# Shaping a minibinder for shikimate kinase

The surface covered by this binder is a mixed one, where helices, strands and loops bring nonpolar patches, charged side chains and exposed backbone close together. It belongs to a shikimate kinase from Micromonosporaceae, and the 64-residue minibinder meets it with its second and third helices.

Target sequence: MRAFLITGNPGSGKSTLAVHLRQRGVSAVDADDLALWEDASGTPVTPPADVDGAWQLAHRWVWNRARIEAAIAASGNPGGVTFVCGIAVNQHRMLDLFERVFLLTIDADAQDARLALATSPQRTDAVKRQIRDGRAGFQATMLAAGAVPLDATASPASLADTVLAMVDAPRER

Starting binder: MVEEFRKKLEELLNSKLSYDEIKKRMEELYDEEVKKNPGDPEIIPEIDNLLFEFMVKLYFRKKQ

Backbone model:
Amino acid sequence: MRAFLITGNPGSGKSTLAVHLRQRGVSAVDADDLALWEDASGTPVTPPADVDGAWQLAHRWVWNRARIEAAIAASGNPGGVTFVCGIAVNQHRMLDLFERVFLLTIDADAQDARLALATSPQRTDAVKRQIRDGRAGFQATMLAAGAVPLDATASPASLADTVLAMVDAPRER
Amino acid sequence: MVEEFRKKLEELLNSKLSYDEIKKRMEELYDEEVKKNPGDPEIIPEIDNLLFEFMVKLYFRKKQ
């Protein structure tokens, strides 16, 4: 089974790209479905019903490795290709699962525009500020290390075609 | 303490050990630092960022 990571800052279009990949018959897993919150000491926690930005800043969004592995194994995708789409504070511990890592790159103006349209209660003003402050560091580190850039301002359909061409995967019809 | 952690990660990244062995040792060092500083709101984010930086470098230099 061949697995690929599509990661990027919030607002970069990871979930939209996953939808377009699935529309082409390709396995694309939303890693948010396989994640959980932890406190700073690594203990799993359930967020309060009225979670606010201060709570989110004090807690860590992490992937469960066994669940990521199980989702990859269960894909059943013809051609044996699965994309895992998401971001988490511990994703670097699971890079060994992936043949290639794609980074959806987004500039400050595009990210700000997409965050301004977000109405999710989890994206308070404080969370949006933290996202803006961290954006350049995450992208710069990933690009300098060698992640494959995908311009997040391109159409999702074009991005899906590009990614599929890069993985040499049979496209589903 | 964070400075010493960074130096140990640098030594591992530059070693001749395999990807799997370096990854394992970096994770062990990180886990020990978390145990020394449980729930510390300043230290934990710093060691998280350091582990991220070095494991991403490790992946692209030795795995891919």

All structures and binding outcomes here are computed, and none has been tested by experiment. Each design is made from, and compared with, the best one so far, called the template. Mutations are always in the binder, and the residues they contact are always the target's.

## The surface around His92 and Arg93

The first design is D31W+F60Y. Asp31, on helix 2, forms a salt bridge with Arg93, while Phe60, on helix 3, rests against Val101, Ala145, Gly146 and Ala147. The pair is predicted to weaken binding greatly, and no reliable bound structure emerges. Removing a charge partner or adding a hydroxyl to a nonpolar patch could each be responsible.

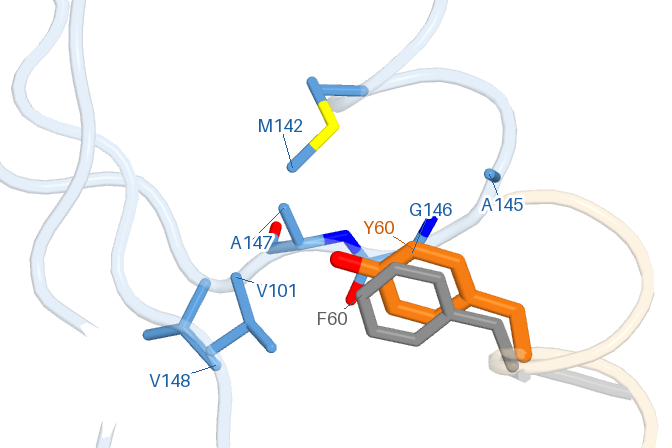
F60Y laid onto the template's pose near target Val101, Ala145, Gly146 and Ala147, with the old side chain gray, the new one orange and target residues blue. In every panel, a dashed line is a polar contact in that particular model; only those that persist from model to model count as bonds in the text.

L51I changes a helix 3 leucine that lies against His92 and Arg93. The design is a poorer predicted binder. Ile51 keeps only His92, and the salt bridge from binder Glu27 to Arg93 disappears, along with some nearby packing. Isoleucine branches closer to the backbone, which may leave Arg93 less well supported.

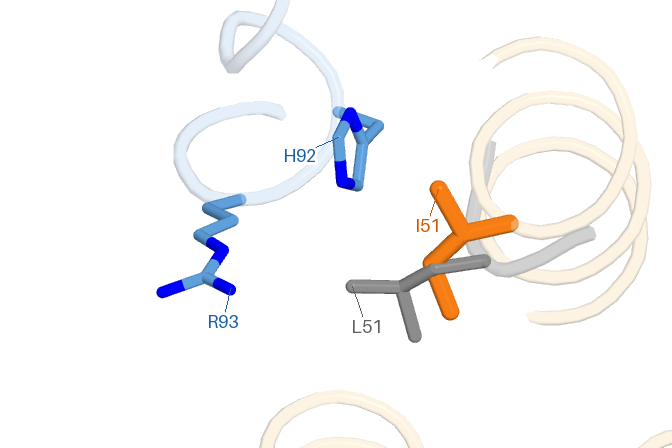
L51I beside target His92 and Arg93.

F52K+Y59N replaces two aromatic residues on helix 3. Phe52 touches His92, Phe138, Thr141 and Met142. Tyr59 packs against Leu95 and Val101 and hydrogen bonds to the backbone of Phe98 and Glu99. This combination is computed to be strongly unfavorable, and its placement on the target is uncertain. Trading both rings for polar side chains probably gives up too much packing.

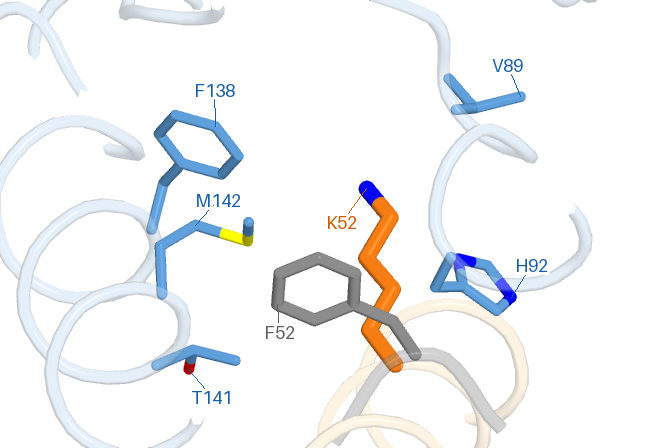
F52K with target His92, Phe138, Thr141 and Met142.

F52W alone enlarges the ring that sits against His92, Phe138, Thr141 and Met142. It is predicted to weaken binding. Trp52 keeps the same partners, but binder Leu51 and Met55 leave Arg93, and binder Lys23 loses its salt bridge to Asp96. The larger ring may nudge the binder out of its fit.

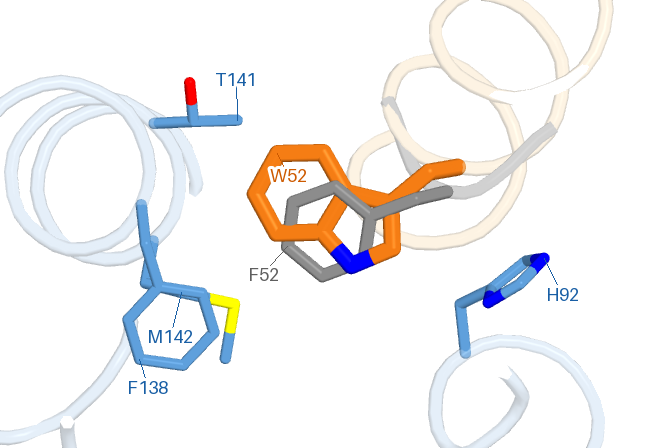
F52W among target His92, Phe138, Thr141 and Met142.

L51I+F52Y alters both neighbors on His92, of which Leu51 also touches Arg93 and Phe52 reaches Phe138, Thr141 and Met142. The result is a much poorer predicted binder. Tyr52 gives up His92 and Thr141 and hydrogen bonds to Gln91, Ile51 holds only His92, and the binder shifts, parting its Lys23 from Asp96. Since L51I alone costs less, the tyrosine probably adds to the damage.

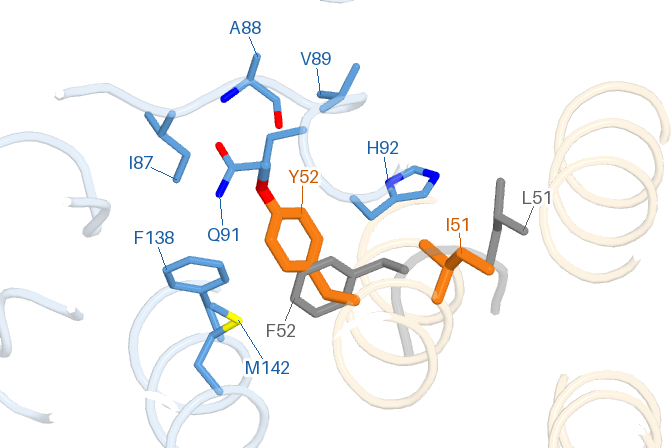
L51I+F52Y near target Gln91, His92, Phe138 and Met142.

In Y19W+L51M, the mutations replace helix 2's Tyr19, which leans on Asp96, and Leu51, which covers His92 and Arg93. Together they are computed to be highly unfavorable. Trp19 only grazes Asp96, and Met51 touches just His92. Binder Tyr30 picks up Arg93, but Lys23 and Glu27 lose their bonds to it. A looser hold on that arginine is a plausible cause, though neither mutation can be singled out.

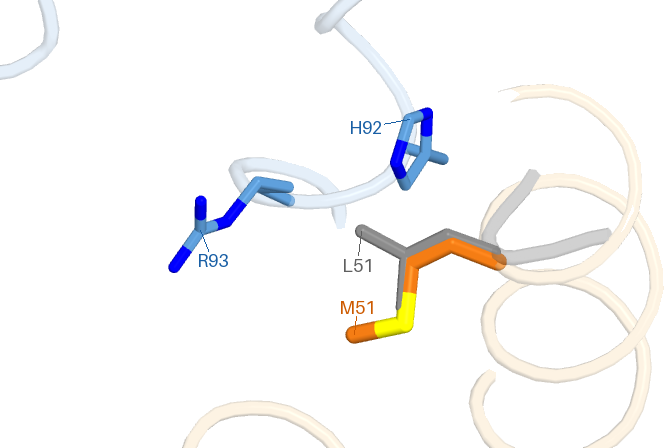
L51M next to target His92 and Arg93.

## Along helix 3 and across to Asp96

P45R changes a proline early in helix 3 that has no lasting contact with the target. It is predicted to strengthen binding, and this design becomes the template. Arg45 hydrogen bonds to the backbone of Leu57, and binder Pro41 settles against Ala40 and Ala58, although Met55 slips off Arg93. The long side chain seems to extend the interface, and removing a proline may also help the helix.

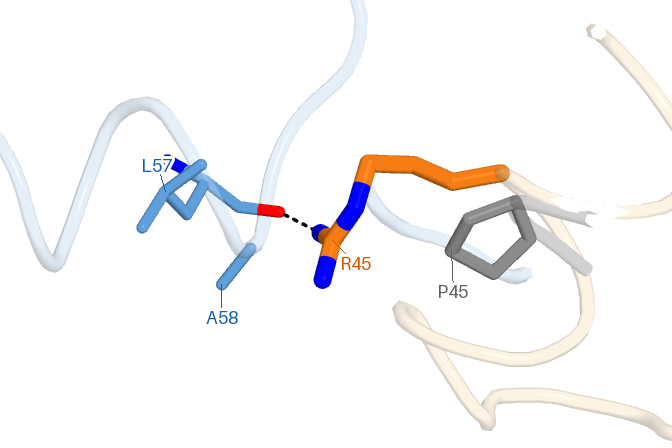
P45R with target Leu57 and Ala58.

F52S removes the ring that contacts His92, Phe138, Thr141 and Met142. Predicted binding is essentially unchanged, so the template stays. Ser52 touches only His92, and a hydrogen bond from the backbone of binder Gly39 to Ser41 is lost. The contacts do not explain this tolerance, but it suggests that the ring is less essential than it looks.

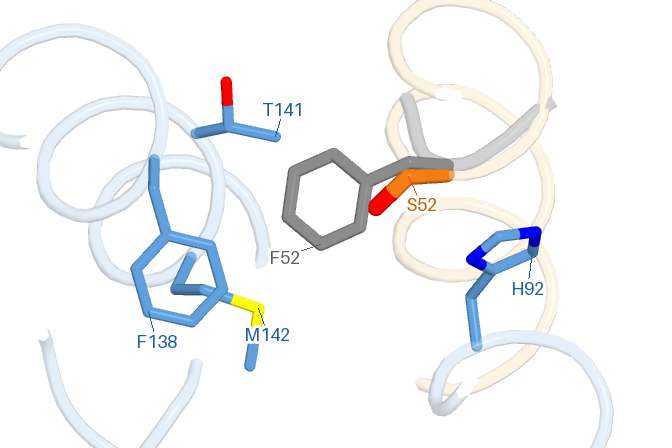
F52S facing target His92, Phe138, Thr141 and Met142.

K23L acts on helix 2, where Lys23 forms a salt bridge with Asp96 and hydrogen bonds to the backbone of Arg93, while lying near the like charge of Arg65. The mutation is computed to be unfavorable. Leu23 finds no stable partner. The lysine's polar bonds apparently outweigh any repulsion from Arg65.

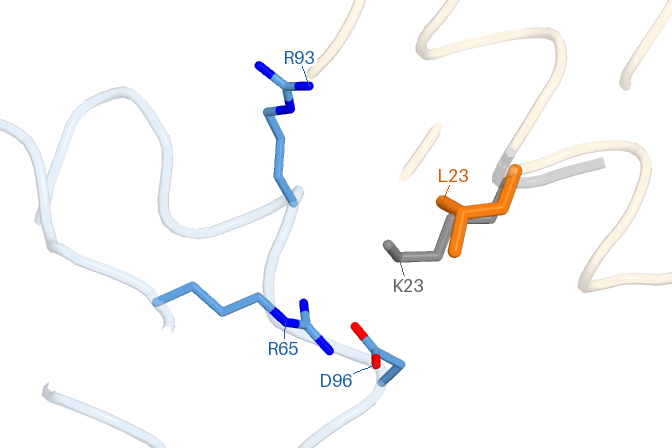
K23L near target Arg65, Arg93 and Asp96.

Y59W+F60Y changes the adjacent rings that share Val101. Tyr59 also touches Leu95 and bonds to the backbone of Phe98 and Glu99, and Phe60 covers Ala145 through Ala147. The design is predicted to weaken binding sharply. Trp59 keeps its packing but trades those hydrogen bonds for one to the Leu95 backbone, while Tyr60 loses Val101 and Ala147. Both replacements are larger, and this patch may not accommodate them together.

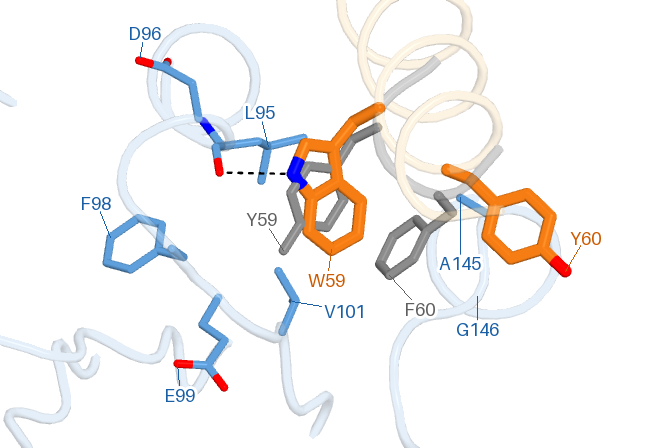
Y59W+F60Y with target Leu95, Phe98, Glu99, Val101, Ala145 and Gly146.

## The edges near Arg60 and Glu99

I44M replaces a helix 3 isoleucine that just brushes Ala40 and Arg60. The mutation is computed to be neutral and is not kept. Met44 packs more fully against both residues, but extra contact at this edge seems to be worth little.

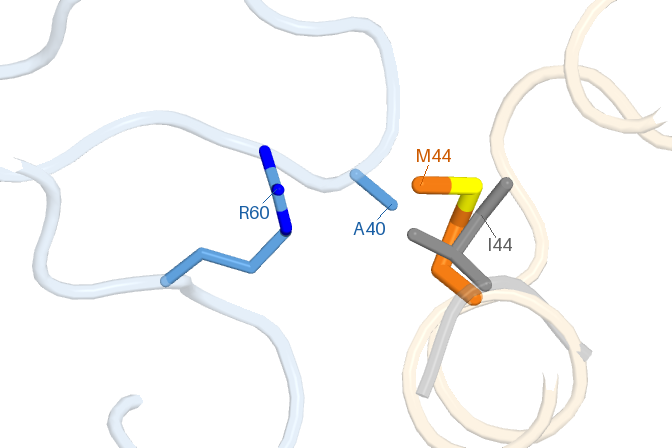
I44M beside target Ala40 and Arg60.

E27D+K63R makes two swaps that preserve charge. Glu27, on helix 2, packs against Arg93 and forms a salt bridge with it. Lys63, in the binder's tail, hydrogen bonds to the backbone of Glu99. This is a better predicted binder, and both mutations enter the template. Asp27 keeps the salt bridge without the packing, Arg63 has no settled contact, and binder Tyr59 gains a hydrogen bond to the Arg100 backbone. That bond may help, but the gain cannot be assigned to either mutation.

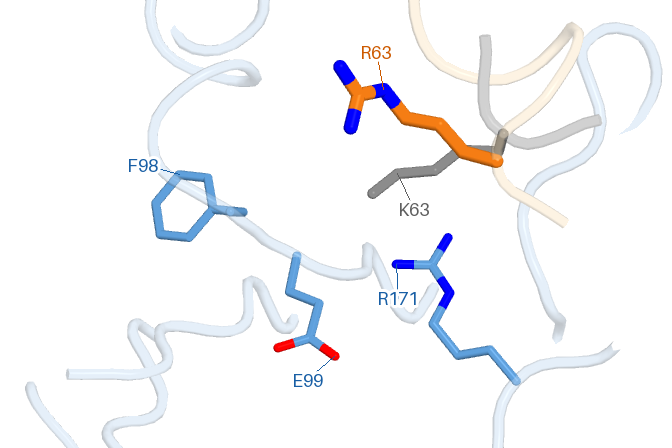
K63R near target Phe98, Glu99 and Arg171.

P41M changes the proline at the start of helix 3, which rests on Ala40 and Ala58. Predicted binding stays about level, and the template keeps its proline. Met41 retains both contacts and adds His59 and Arg60, another hint that broader packing here offers little.

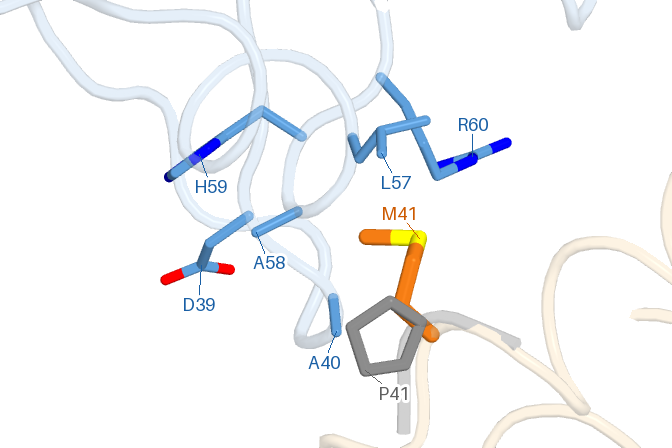
P41M with target Ala40, Ala58, His59 and Arg60.

R61E reverses a charge near the end of helix 3, where Arg61 makes no persistent contact with the target. The mutation is computed to be favorable and is carried forward. Glu61 does not engage the target either, but binder Arg63 now lies against Asp96 and hydrogen bonds to the backbone of Asp96 and Phe98, while Val56 loses Ala145. The effect looks indirect: an acid in this positively charged stretch may help position the tail.

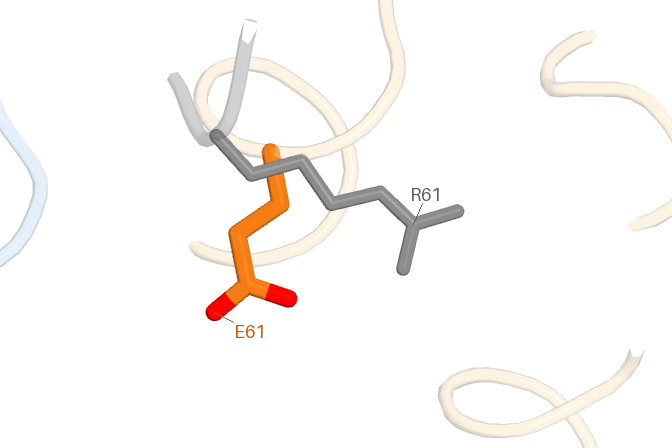
R61E, with no target residue close enough to be drawn.

## The face of helix 3

R45H+F52L replaces Arg45, which packs against Leu57 and bonds to its backbone, and Phe52, which touches His92, Phe138, Thr141 and Met142. The pair is predicted to weaken binding. His45 leaves Leu57 and only skims Gln130, while Leu52 keeps His92 and Phe138. Losing the arginine's reach is a likely cost, though the leucine may contribute too.

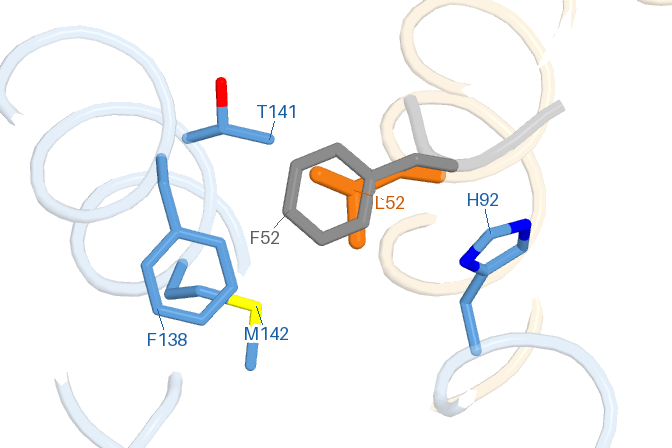
F52L among target His92, Phe138, Thr141 and Met142.

Y30Q+F60L removes a ring from each contacting helix. Tyr30 hydrogen bonds to Arg60 and packs against Arg93, and Phe60 lies on Val101 and Ala145 through Ala147. The design is a far poorer predicted binder, with no dependable bound structure. Smaller side chains may loosen two separate parts of the interface at once, but their individual effects are unknown.

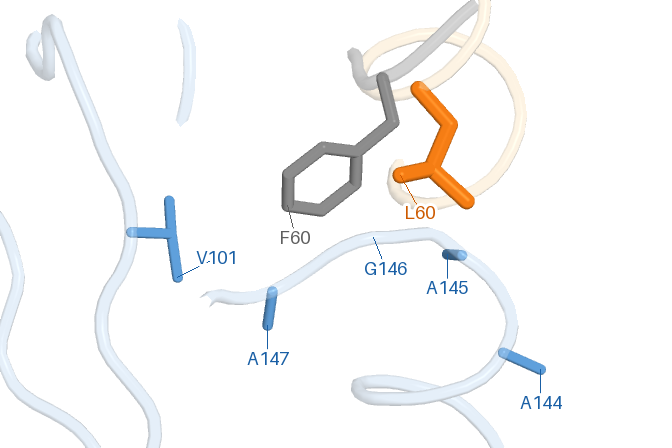
F60L laid onto the template's pose near target Val101, Ala145, Gly146 and Ala147.

F52I puts a branched aliphatic side chain in place of the ring on His92, Phe138, Thr141 and Met142. It is computed to be unfavorable. Ile52 touches only His92, and binder Asp48 gains contact with Val89. Serine loses the same packing without a penalty in an earlier template, so lost contacts alone do not explain this result. Isoleucine's shape may simply fit badly.

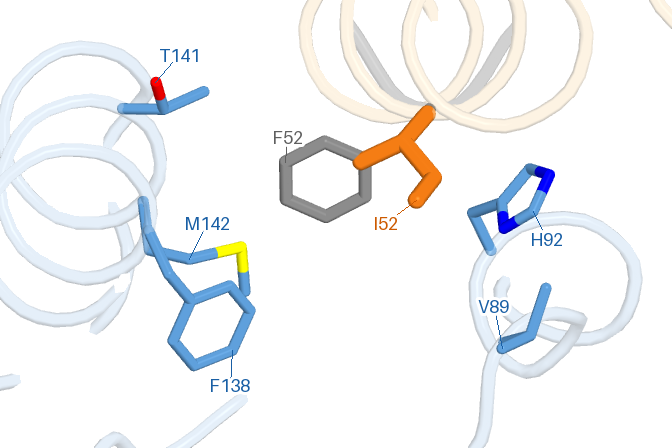
F52I with target Val89, His92, Phe138, Thr141 and Met142.

Y59W on its own replaces the tyrosine that packs against Leu95 and Val101 and bonds to the backbone of Phe98 and Glu99. The mutation is predicted to weaken binding. Trp59 spreads onto Glu99 and Arg100, but again exchanges the original hydrogen bonds for one to the Leu95 backbone. The placement of tyrosine's hydroxyl appears to matter more than added surface.

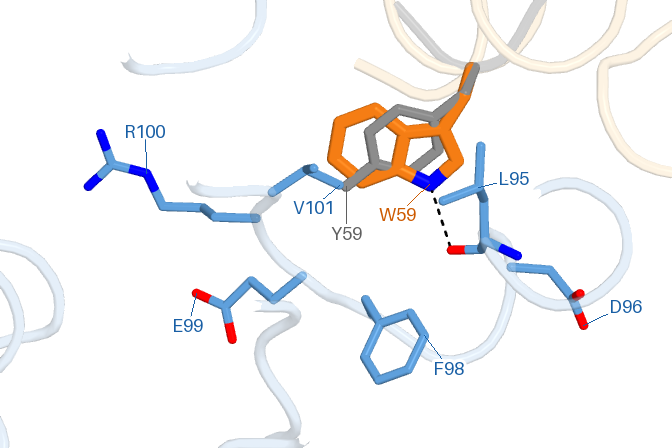
Y59W with target Leu95, Phe98, Glu99, Arg100 and Val101.

I44Y swaps the isoleucine that lightly touches Ala40 and Arg60 for an aromatic residue. Predicted binding shows no real change, and the template stands. Tyr44 packs against both and hydrogen bonds to Arg60, while binder Gly39 makes a backbone hydrogen bond with Ala40. Such bonds at the rim may do little more than replace those made with water.

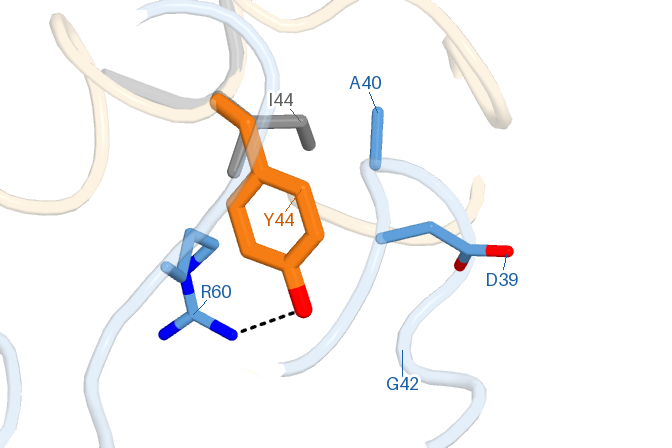
I44Y beside target Ala40 and Arg60.

## What this surface wants

The best design carries E27D+P45R+R61E+K63R and is a much better predicted binder than the starting sequence, with a confidently modelled interface.

Final binder: MVEEFRKKLEELLNSKLSYDEIKKRMDELYDEEVKKNPGDPEIIREIDNLLFEFMVKLYFEKRQ

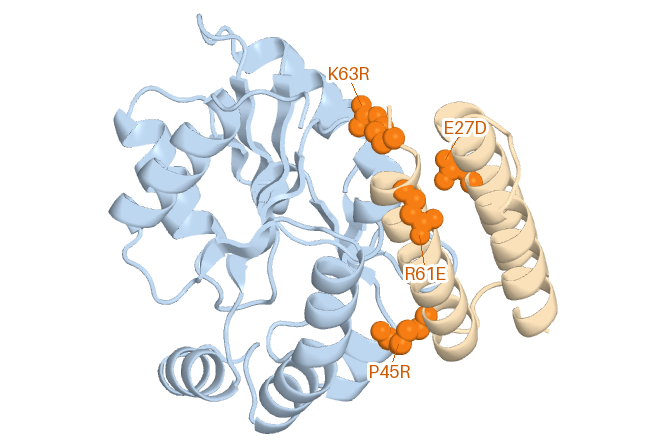
The final complex, with the target pale blue, the binder pale orange and the side chains that differ from the start as orange spheres.

The predictions favor a binder that surrounds the target's Arg93, with acids at positions 27 and 31 and packing from Tyr30 and Leu51. They favor lysine at 23 to pair with the target's Asp96, and tyrosine at 59 to combine nonpolar packing with hydrogen bonds to the target's backbone. Phenylalanine at 60 is worth keeping on the Val101 patch: every design that changes it fares much worse, although each also carries another mutation.

At the ends of the interface, the predictions favor arginine at 45, reaching the backbone of the target's Leu57, and glutamate at 61 alongside an Arg63 that reaches the target's Asp96 and Phe98. Position 52 accepts phenylalanine or, in the one template tested, serine.

The computed results argue against isoleucine at 51 or 52, tryptophan at 52 or 59, and leucine in place of Lys23. Extra bulk at 41 or 44 adds contacts without improving predicted binding.